The target was D,D-heptose 1,7-bisphosphate phosphatase from Nitrospirota.

Target sequence: MEGYTIFLDRDGTLNPDPGYIKSPDQFELFPGVAEALARLKLAGARLILITNQSGIARGLLSRHNLEAIHKKLRHLLSQAGATLDGIYFCPHHPDDGCRCRKPNRGMIDQAVQERGVDLGRSYVIGDHLRDIGLAKRVGARSVLVTTGVTRWQELEGLTDTHLIPDRVEASLTKAVDWLLSDVNRGALSRPE

Starting minibinder sequence: MAMEELPYYSEEVQDMVLELIEAFLAGDEEKLKELYIEVFNKFTKEEVLFIFQVVREFKEEYRR

The two are predicted to dock like this:
């Protein structure tokens, strides 16, 4: 996966989504997540976290609390040999009209500017239709995981092909299995 | 309804619609989850929309 970037949602994708996580004590990974991300790193992928954190604007947690949560996240990943190459978050309220809150592309645009990301070799993995919409806006491929808040009734009610995910998997581990296979199929189909 | 002109109606599309309806009538939530994943991963985006439209229409008629 050299030259590929995987944009990762946090809540509902890496960890359970109980609403607002306010401290490291409330943060735990889903089983197998750290190992799955280590497999992507071993394959040469760049891993970038992109997360909406409106709890900051709502006064439910501080930036210091969020930094502590993400320090724990990096620690848990490091135990399996995984690292994050970037962490981006949107601290705004949904009503603020900011450019960074997903499905707006501001966090990904910042990652492109700072790290030279190739969006044509990129995936967005998340648990919500906003992550699928974000992938479409930036020209990345999309993987929906069913470990979070997206309800099947919402998916069944879709009328727009642009919101149809490129792949749906029951877990991040299965999404990583597919990603590693999908990139290998693309490499094998190249002329010479 | 918006789908009066039905696109290609393959045997696989018909079988998936039937499987979804059968799982719904049986109340088999685990099978429904498996089938939804299969819908997204095996069919084109246009076929996905068609499958779900037929299933929604069946559910609406079933409630009457």
């Amino acid at each position: 996966m050299e030259g590929y970037t995987i944009f990762l949602d946090r809540d509902g994708t890496l960890n359970p989504d109980p609403g607002y996580i306010k401290s490291p004590d409330q943060f735990e990974l889903f089983p197998g997540v750290a190992e799955a991300l280590a497999r992507l790193k071993l394959a040469g992928a760049r891993l970038i976290l992109i997360t909406n954190q409106s709890g900051i604007a709502r006064g439910l947690l501080s930036r210091h609390n969020l930094e502590a949560i993400h320090k724990k996240l990096r620690h848990l990943l490091s135990q399996a040999g995984a690292t994050l190459d970037g962490i981006y978050f949107c601290p705004h309220h949904p009503d603020d009209g900011c450019r960074c809150r997903k499905p707006n592309r501001g966090m990904i645009d910042q990652a492109v500017q700072e790290r030279g990301v190739d969006l044509g070799r990129s995936y967005v993995i998340g648990d919500h239709l906003r992550d699928i919409g974000l992938a479409k806006r930036v020209g990345a491929r999309s993987v929906l995981v069913t470990t979070g808040v997206t309800r099947w009734q919402e998916l069944e009610g879709l009328t727009d092909t642009h919101l149809i995910p490129d792949r749906v998997e029951a877990s991040l581990t299965k999404a990583v299995d597919w990603l590693l296979s999908d990139v290998n199929r693309g490499a094998l189909s190249r002329p010479e | 309804m918006a789908m009066e002109e039905l696109p290609y109606y393959s045997e696989e599309v018909q079988d998936m619609v039937l499987e979804l309806i059968e799982a719904f009538l049986a109340g088999d939530e685990e099978k429904l989850k498996e089938l939804y994943i299969e819908v997204f991963n095996k069919f084109t985006k246009e076929e996905v929309l068609f499958i779900f439209q037929v299933v929604r229409e069946f559910k609406e008629e079933y409630r009457r």

Every structure and binding effect described here was predicted by computation, not measured.

The first mutant combined K45R, F52H and K59M in the binder's fourth helix. Lys45 had rested against the target's Thr161 and Ile164 and formed a salt bridge with Asp166, Phe52 had covered Leu155 and Glu156, and Lys59 had paired with Glu156. The swaps were predicted to make the binder bind worse, so the starting design remained the reference for comparison. The pose shifted: Arg45 and His52 hydrogen-bonded to the target's backbone, while Met59 only grazed Glu156. Losing both salt bridges probably outweighed the new bonds.

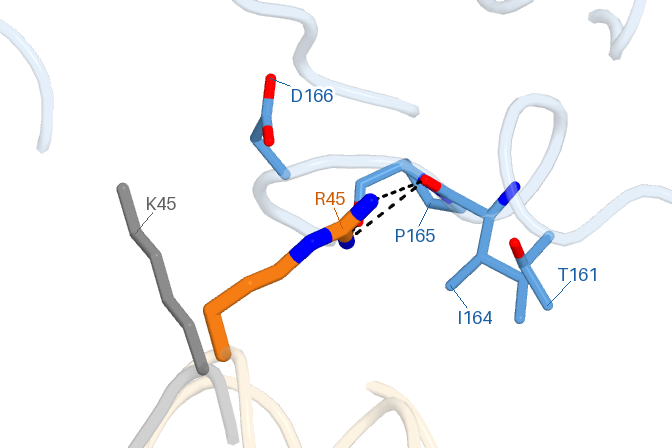
K45R near target Thr161, Ile164, Pro165 and Asp166, with the old binder laid onto the new pose; close-ups show the old side chain gray, the new one orange and target residues blue. In every panel, a dashed line is a polar contact in that particular model; the text follows the consensus of the predictions, so the two can differ.

L32E, Y36V and F40N altered the binder's third helix. Leu32 had made no lasting contact, Tyr36 had touched the target's Trp152 and hydrogen-bonded to Glu156, and Phe40 had lain across Leu155, Ile164, Pro165 and Val168. These swaps left a stronger predicted binder, which became the reference. Glu32 reached Trp152 despite the nearby like charge of Glu156, and Val36 met Trp152, Leu155 and Glu156. Asn40 kept the Val168 contact and hydrogen-bonded to the backbone of Pro165. Smaller side chains may have fitted this surface better, though no swap could be credited individually.

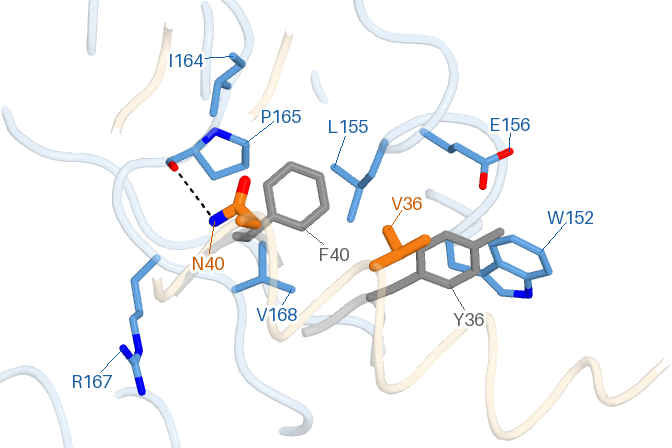
F40N and Y36V among target Trp152, Leu155, Glu156, Pro165 and Val168.

N40S shortened the binder side chain that bonded to the target's Pro165 and touched Val168. With it introduced, predicted affinity fell sharply. Ser40 still touched Val168, but the hydrogen bond was gone, and Val36 lost Glu156. Serine was probably too short to reach the backbone carbonyl available to asparagine's amide.

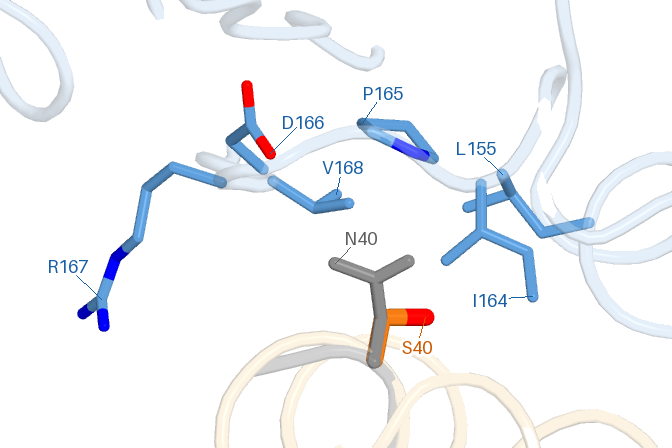
N40S beside target Pro165 and Val168.

K33E, N40H and L49V came next. The binder's Lys33 had leaned on the target's Trp152, Asn40 had bonded to Pro165, and Leu49, in the fourth helix, had spanned Thr159, Thr161 and Ile164. This mutant was modelled to bind far worse. Glu33 stayed on Trp152, His40 bonded to the backbone of Leu155 instead of Pro165, and Val49 retained only Thr159. The redirected bond, shorter reach and added negative charge could each have contributed.

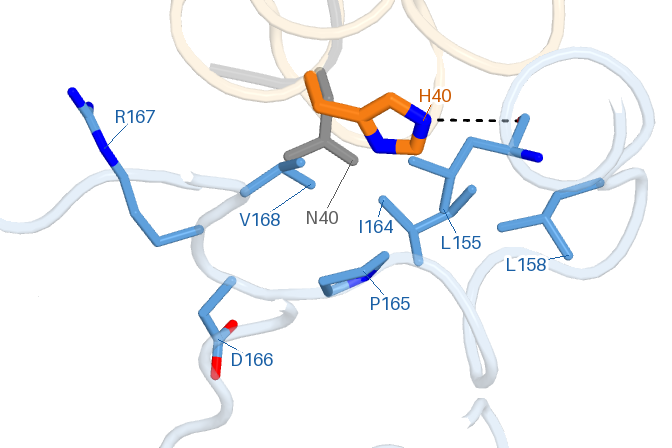
N40H among target Leu155, Ile164, Pro165 and Val168.

Another mutant carried L20F, E32L and F52Y. Leu20, in the binder's second helix, had brushed the target's Glu156, Glu32 had touched Trp152, and Phe52 had covered Leu155 and Glu156. The expected result was a weaker binder. Phe20 settled against Glu156, Leu32 and Tyr52 kept their predecessors' partners, and Ile37 gained Thr146 and Ala170, although Val36 lost Glu156. These contacts offered no clear explanation for the decline.

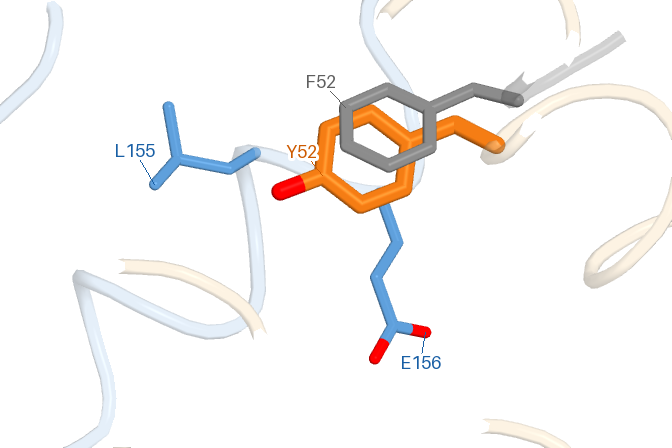
F52Y beside target Leu155 and Glu156.

E46K reversed a charge in the binder's fourth helix, where Glu46 had no persistent contact with the target. Computed affinity rose, and this mutant became the reference, carrying L32E, Y36V and F40N with it. Lys46 made no persistent contact either, though the binder's Glu29 now met the target's Trp152. A less negative binder might have suited a site bearing Glu156 and Asp166, but direct contacts did not explain the gain.

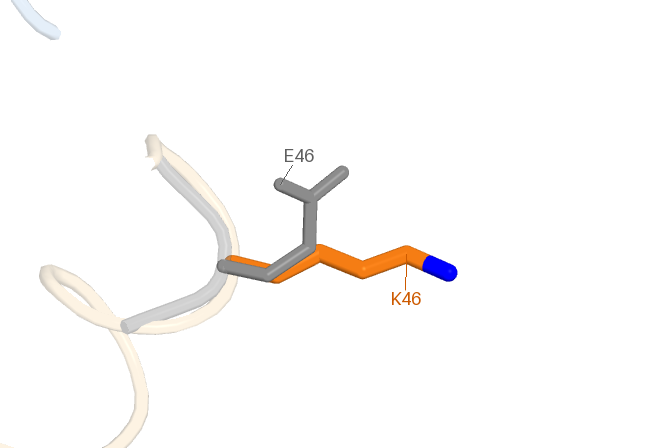
E46K, with no target residue near enough to be drawn.

F52N replaced the binder's aromatic ring over the target's Leu155 and Glu156 with a small amide. The swap made predicted binding much worse. Asn52 touched Glu156 and hydrogen-bonded to the backbone of Leu155, while the binder's Arg56 lost Gly157. A polar bond was apparently poor compensation for a broad nonpolar face against leucine.

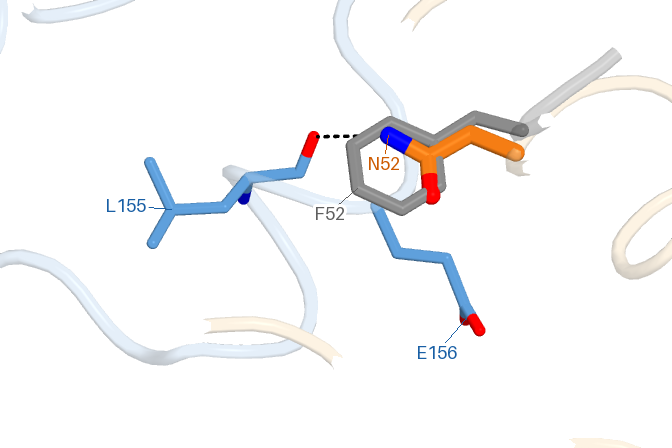
F52N beside target Leu155 and Glu156.

V48A trimmed a residue in the binder's fourth helix that had rested on the target's Ile164. It left a weaker binder in the model. Ala48 made no lasting contact, and Glu29 lost Trp152. Valine's branches probably supplied the reach needed to cover the hydrophobic isoleucine.

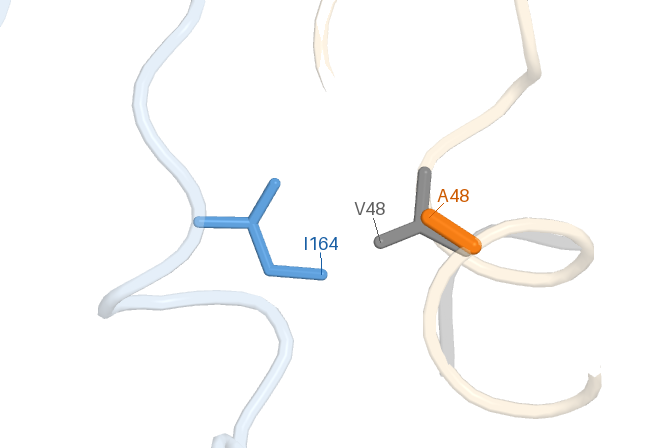
V48A opposite target Ile164.

K33E, N40H and F52N were then combined, replacing binder residues that had touched the target's Trp152, Pro165 and Val168, and Leu155 and Glu156, respectively. Predicted affinity dropped steeply. Glu33 remained on Trp152, His40 again traded Pro165 for the backbone of Leu155, and Asn52 bonded to the backbone of Leu155 and Glu156. The binder's Val36 lost Leu155, and Arg56 lost Gly157 and its bond to Leu158. Since F52N alone had been very costly, the other swaps' share was uncertain.

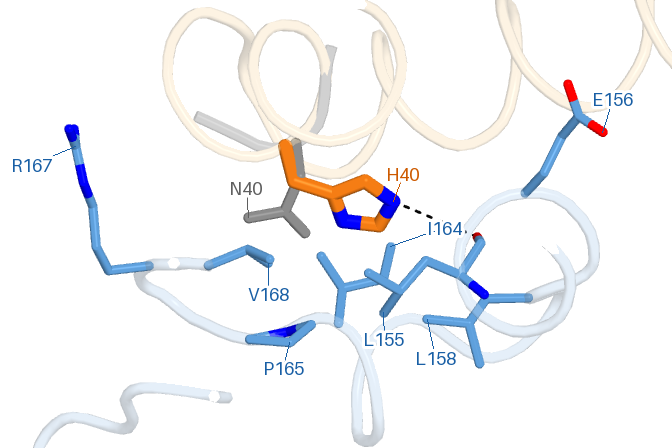
N40H among target Leu155, Pro165 and Val168.

V55L enlarged a residue in the binder's fourth helix that had only skimmed the target's Glu156. The mutant was computed to bind worse. Leu55 made fuller contact with Glu156, but extra hydrocarbon beside a carboxylate may have displaced water without offering a polar partner.

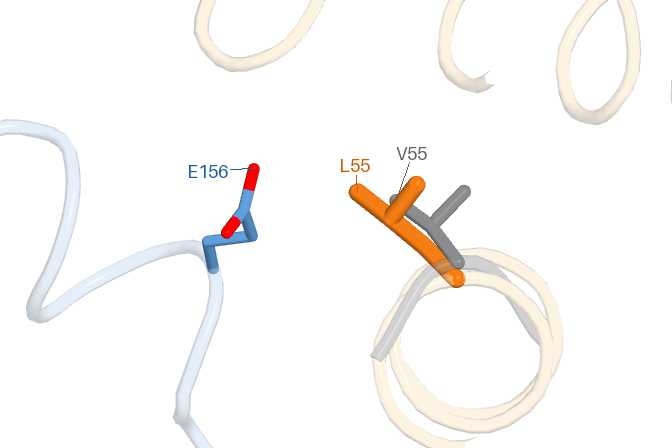
V55L beside target Glu156.

K33E, F52I and V55E followed. The binder's Lys33 had touched the target's Trp152, Phe52 had covered Leu155 and Glu156, and Val55 had lain at the edge of Glu156. The swaps left a far weaker predicted binder, with no pose reliable enough to assign contacts. Removing the ring while adding acids around Glu156 was a plausible cause.

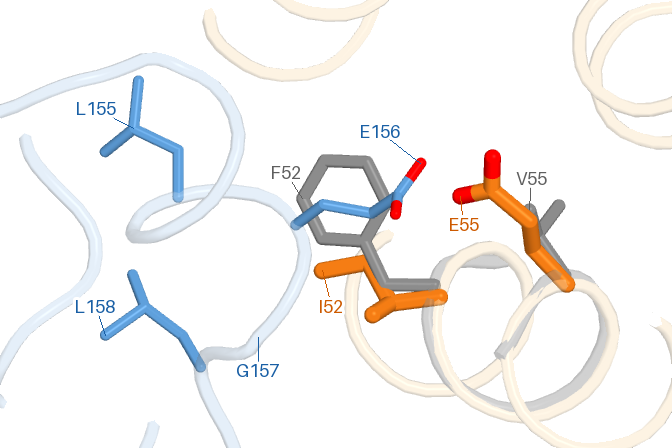
F52I and V55E near target Leu155 and Glu156, with the mutant laid onto the reference's pose.

E29F, I37L and K45I spanned the binder's third and fourth helices. Glu29 had touched the target's Trp152, and Ile37 had touched Val168. Lys45 had lain along Thr161 and Ile164, bonding to the latter's backbone and pairing with Asp166. With these swaps, modelled affinity fell greatly. Phe29 scarcely reached Trp152, Leu37 met Val168 and Glu169, and Ile45 touched Thr161 and Arg190. The binder's Val48 also lost Ile164, and Leu49 lost Thr161. Isoleucine could supply neither of lysine's polar interactions, which likely contributed.

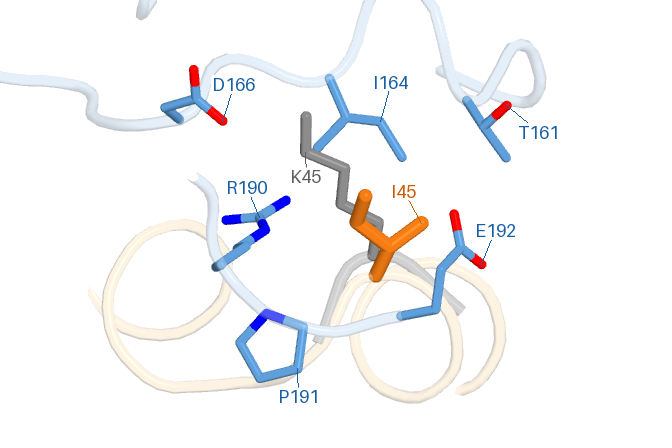
K45I near target Thr161, Ile164, Asp166 and Arg190.

K59E reversed the charge of the binder residue that had formed a salt bridge with the target's Glu156. This swap alone made predicted binding far worse. Glu59 now sat close to Glu156, so attraction had most likely given way to repulsion.

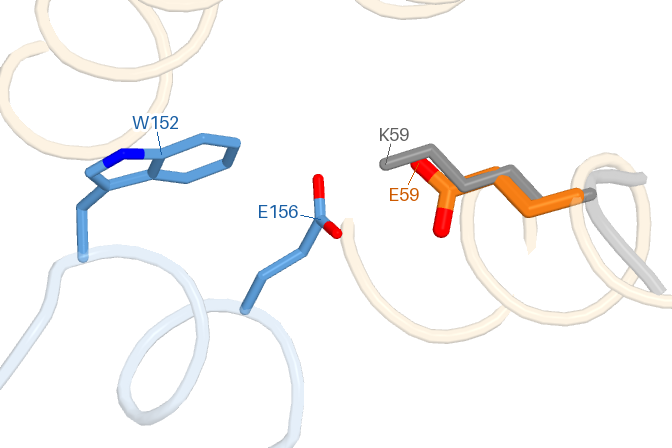
K59E near target Trp152 and Glu156.

E29A cut back a side chain in the binder's third helix that had lain against the target's Trp152. It produced a binder expected to be weaker. Ala29 made only glancing contact, and Val36 lost Glu156. Glutamate's flexible stem may have followed the indole ring in a way that neither alanine nor the earlier phenylalanine could.

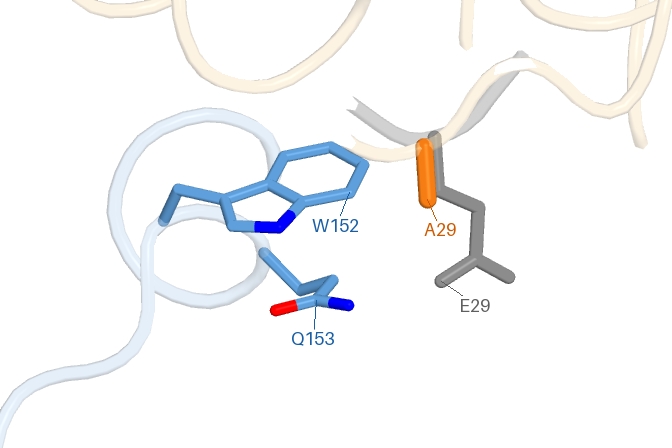
E29A beside target Trp152 and Gln153.

N40K, L49A and R56H were made together. The binder's Asn40 had bonded to the target's Pro165, and Leu49 had nestled among Leu158, Thr159, Thr161 and Ile164. Arg56, in the fourth helix, had touched Gly157 and hydrogen-bonded to the backbone of Glu156 and Leu158. Computed affinity fell heavily, and the mutant could not be placed with confidence. Lysine may have been too long for its site, and alanine and histidine too short for theirs.

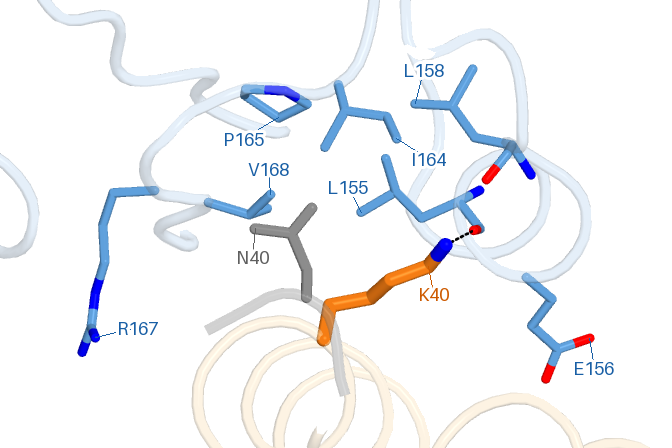
N40K near target Leu155, Pro165 and Val168.

N40S was tried again, now alongside Lys46, where the binder's Asn40 still bonded to the target's Pro165 and touched Val168. It was predicted to make binding worse, though the loss was milder than before. Ser40 again kept only Val168, and Val36 again lost Glu156, supporting the inference that this position needed asparagine's reach.

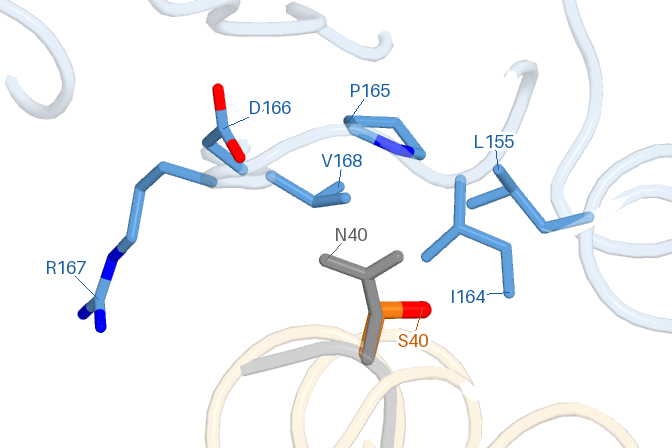
N40S beside target Pro165 and Val168.

E29K, N41L and R56Y replaced the binder's Glu29 on the target's Trp152, Arg56 along the Glu156 to Leu158 backbone, and Asn41, a third-helix residue that had touched Arg167 and hydrogen-bonded to the backbone of Val168. They left a much weaker predicted binder with no trustworthy pose. Leucine could not hydrogen-bond to the target's strand, and tyrosine lacked arginine's array of donors, so lost backbone recognition was a possible cause.

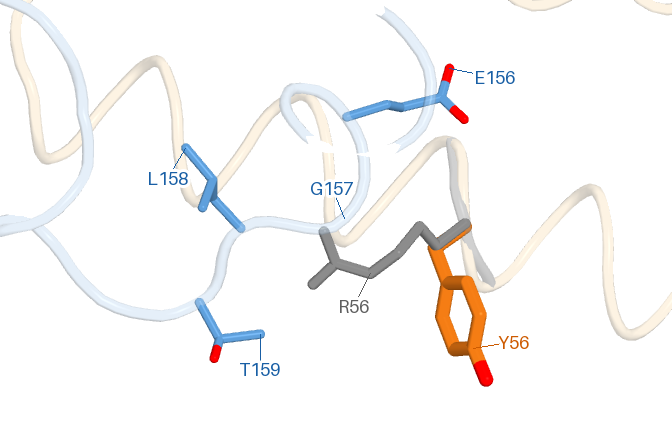
R56Y near target Glu156, Gly157 and Leu158, with the mutant laid onto the reference's pose.

The best design overall carried L32E, Y36V, F40N and E46K. It was predicted to bind far better than the starting design, with a confidently modelled interface.

Final sequence: MAMEELPYYSEEVQDMVLELIEAFLAGDEEKEKELVIEVNNKFTKKEVLFIFQVVREFKEEYRR

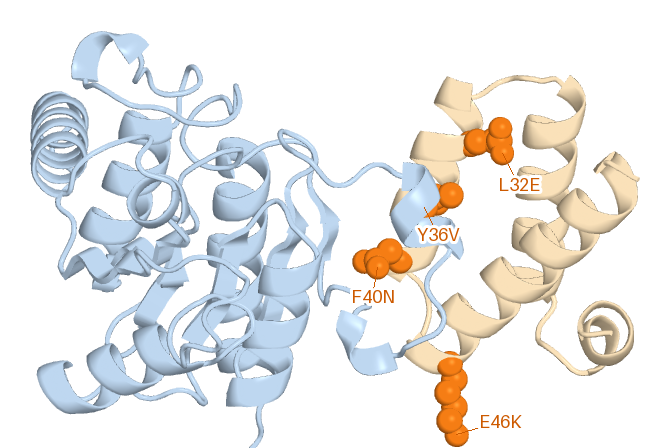
The final complex, with the target pale blue, the binder pale orange and side chains that differ from the start as orange spheres.

Against this target, the predictions favored nonpolar cover for its exposed hydrophobic residues, combined with well-placed polar groups. Single swaps supported asparagine at binder position 40 for the backbone of Pro165, phenylalanine at 52 over Leu155, valine at 48 against Ile164, lysine at 59 opposite Glu156 and glutamate at 29 along Trp152. Lysine also beat glutamate at 46, outside the direct interface.

Support for the other binder positions came from modelled contacts and combined swaps, and was less certain. Glu32, Lys33 and a compact Val36 surrounded the target's Trp152, Ile37 met Val168, and Leu49 filled the space between Leu158 and Ile164. Asn41, Lys45 and Arg56 bonded to the target's backbone, with Lys45 also pairing with Asp166.

The predictions disfavored an acid at binder position 59, shorter side chains at 29, 40 and 48, a small polar residue at 52 and leucine at 55. Added contacts or new backbone bonds did not rescue mutants that gave up these features.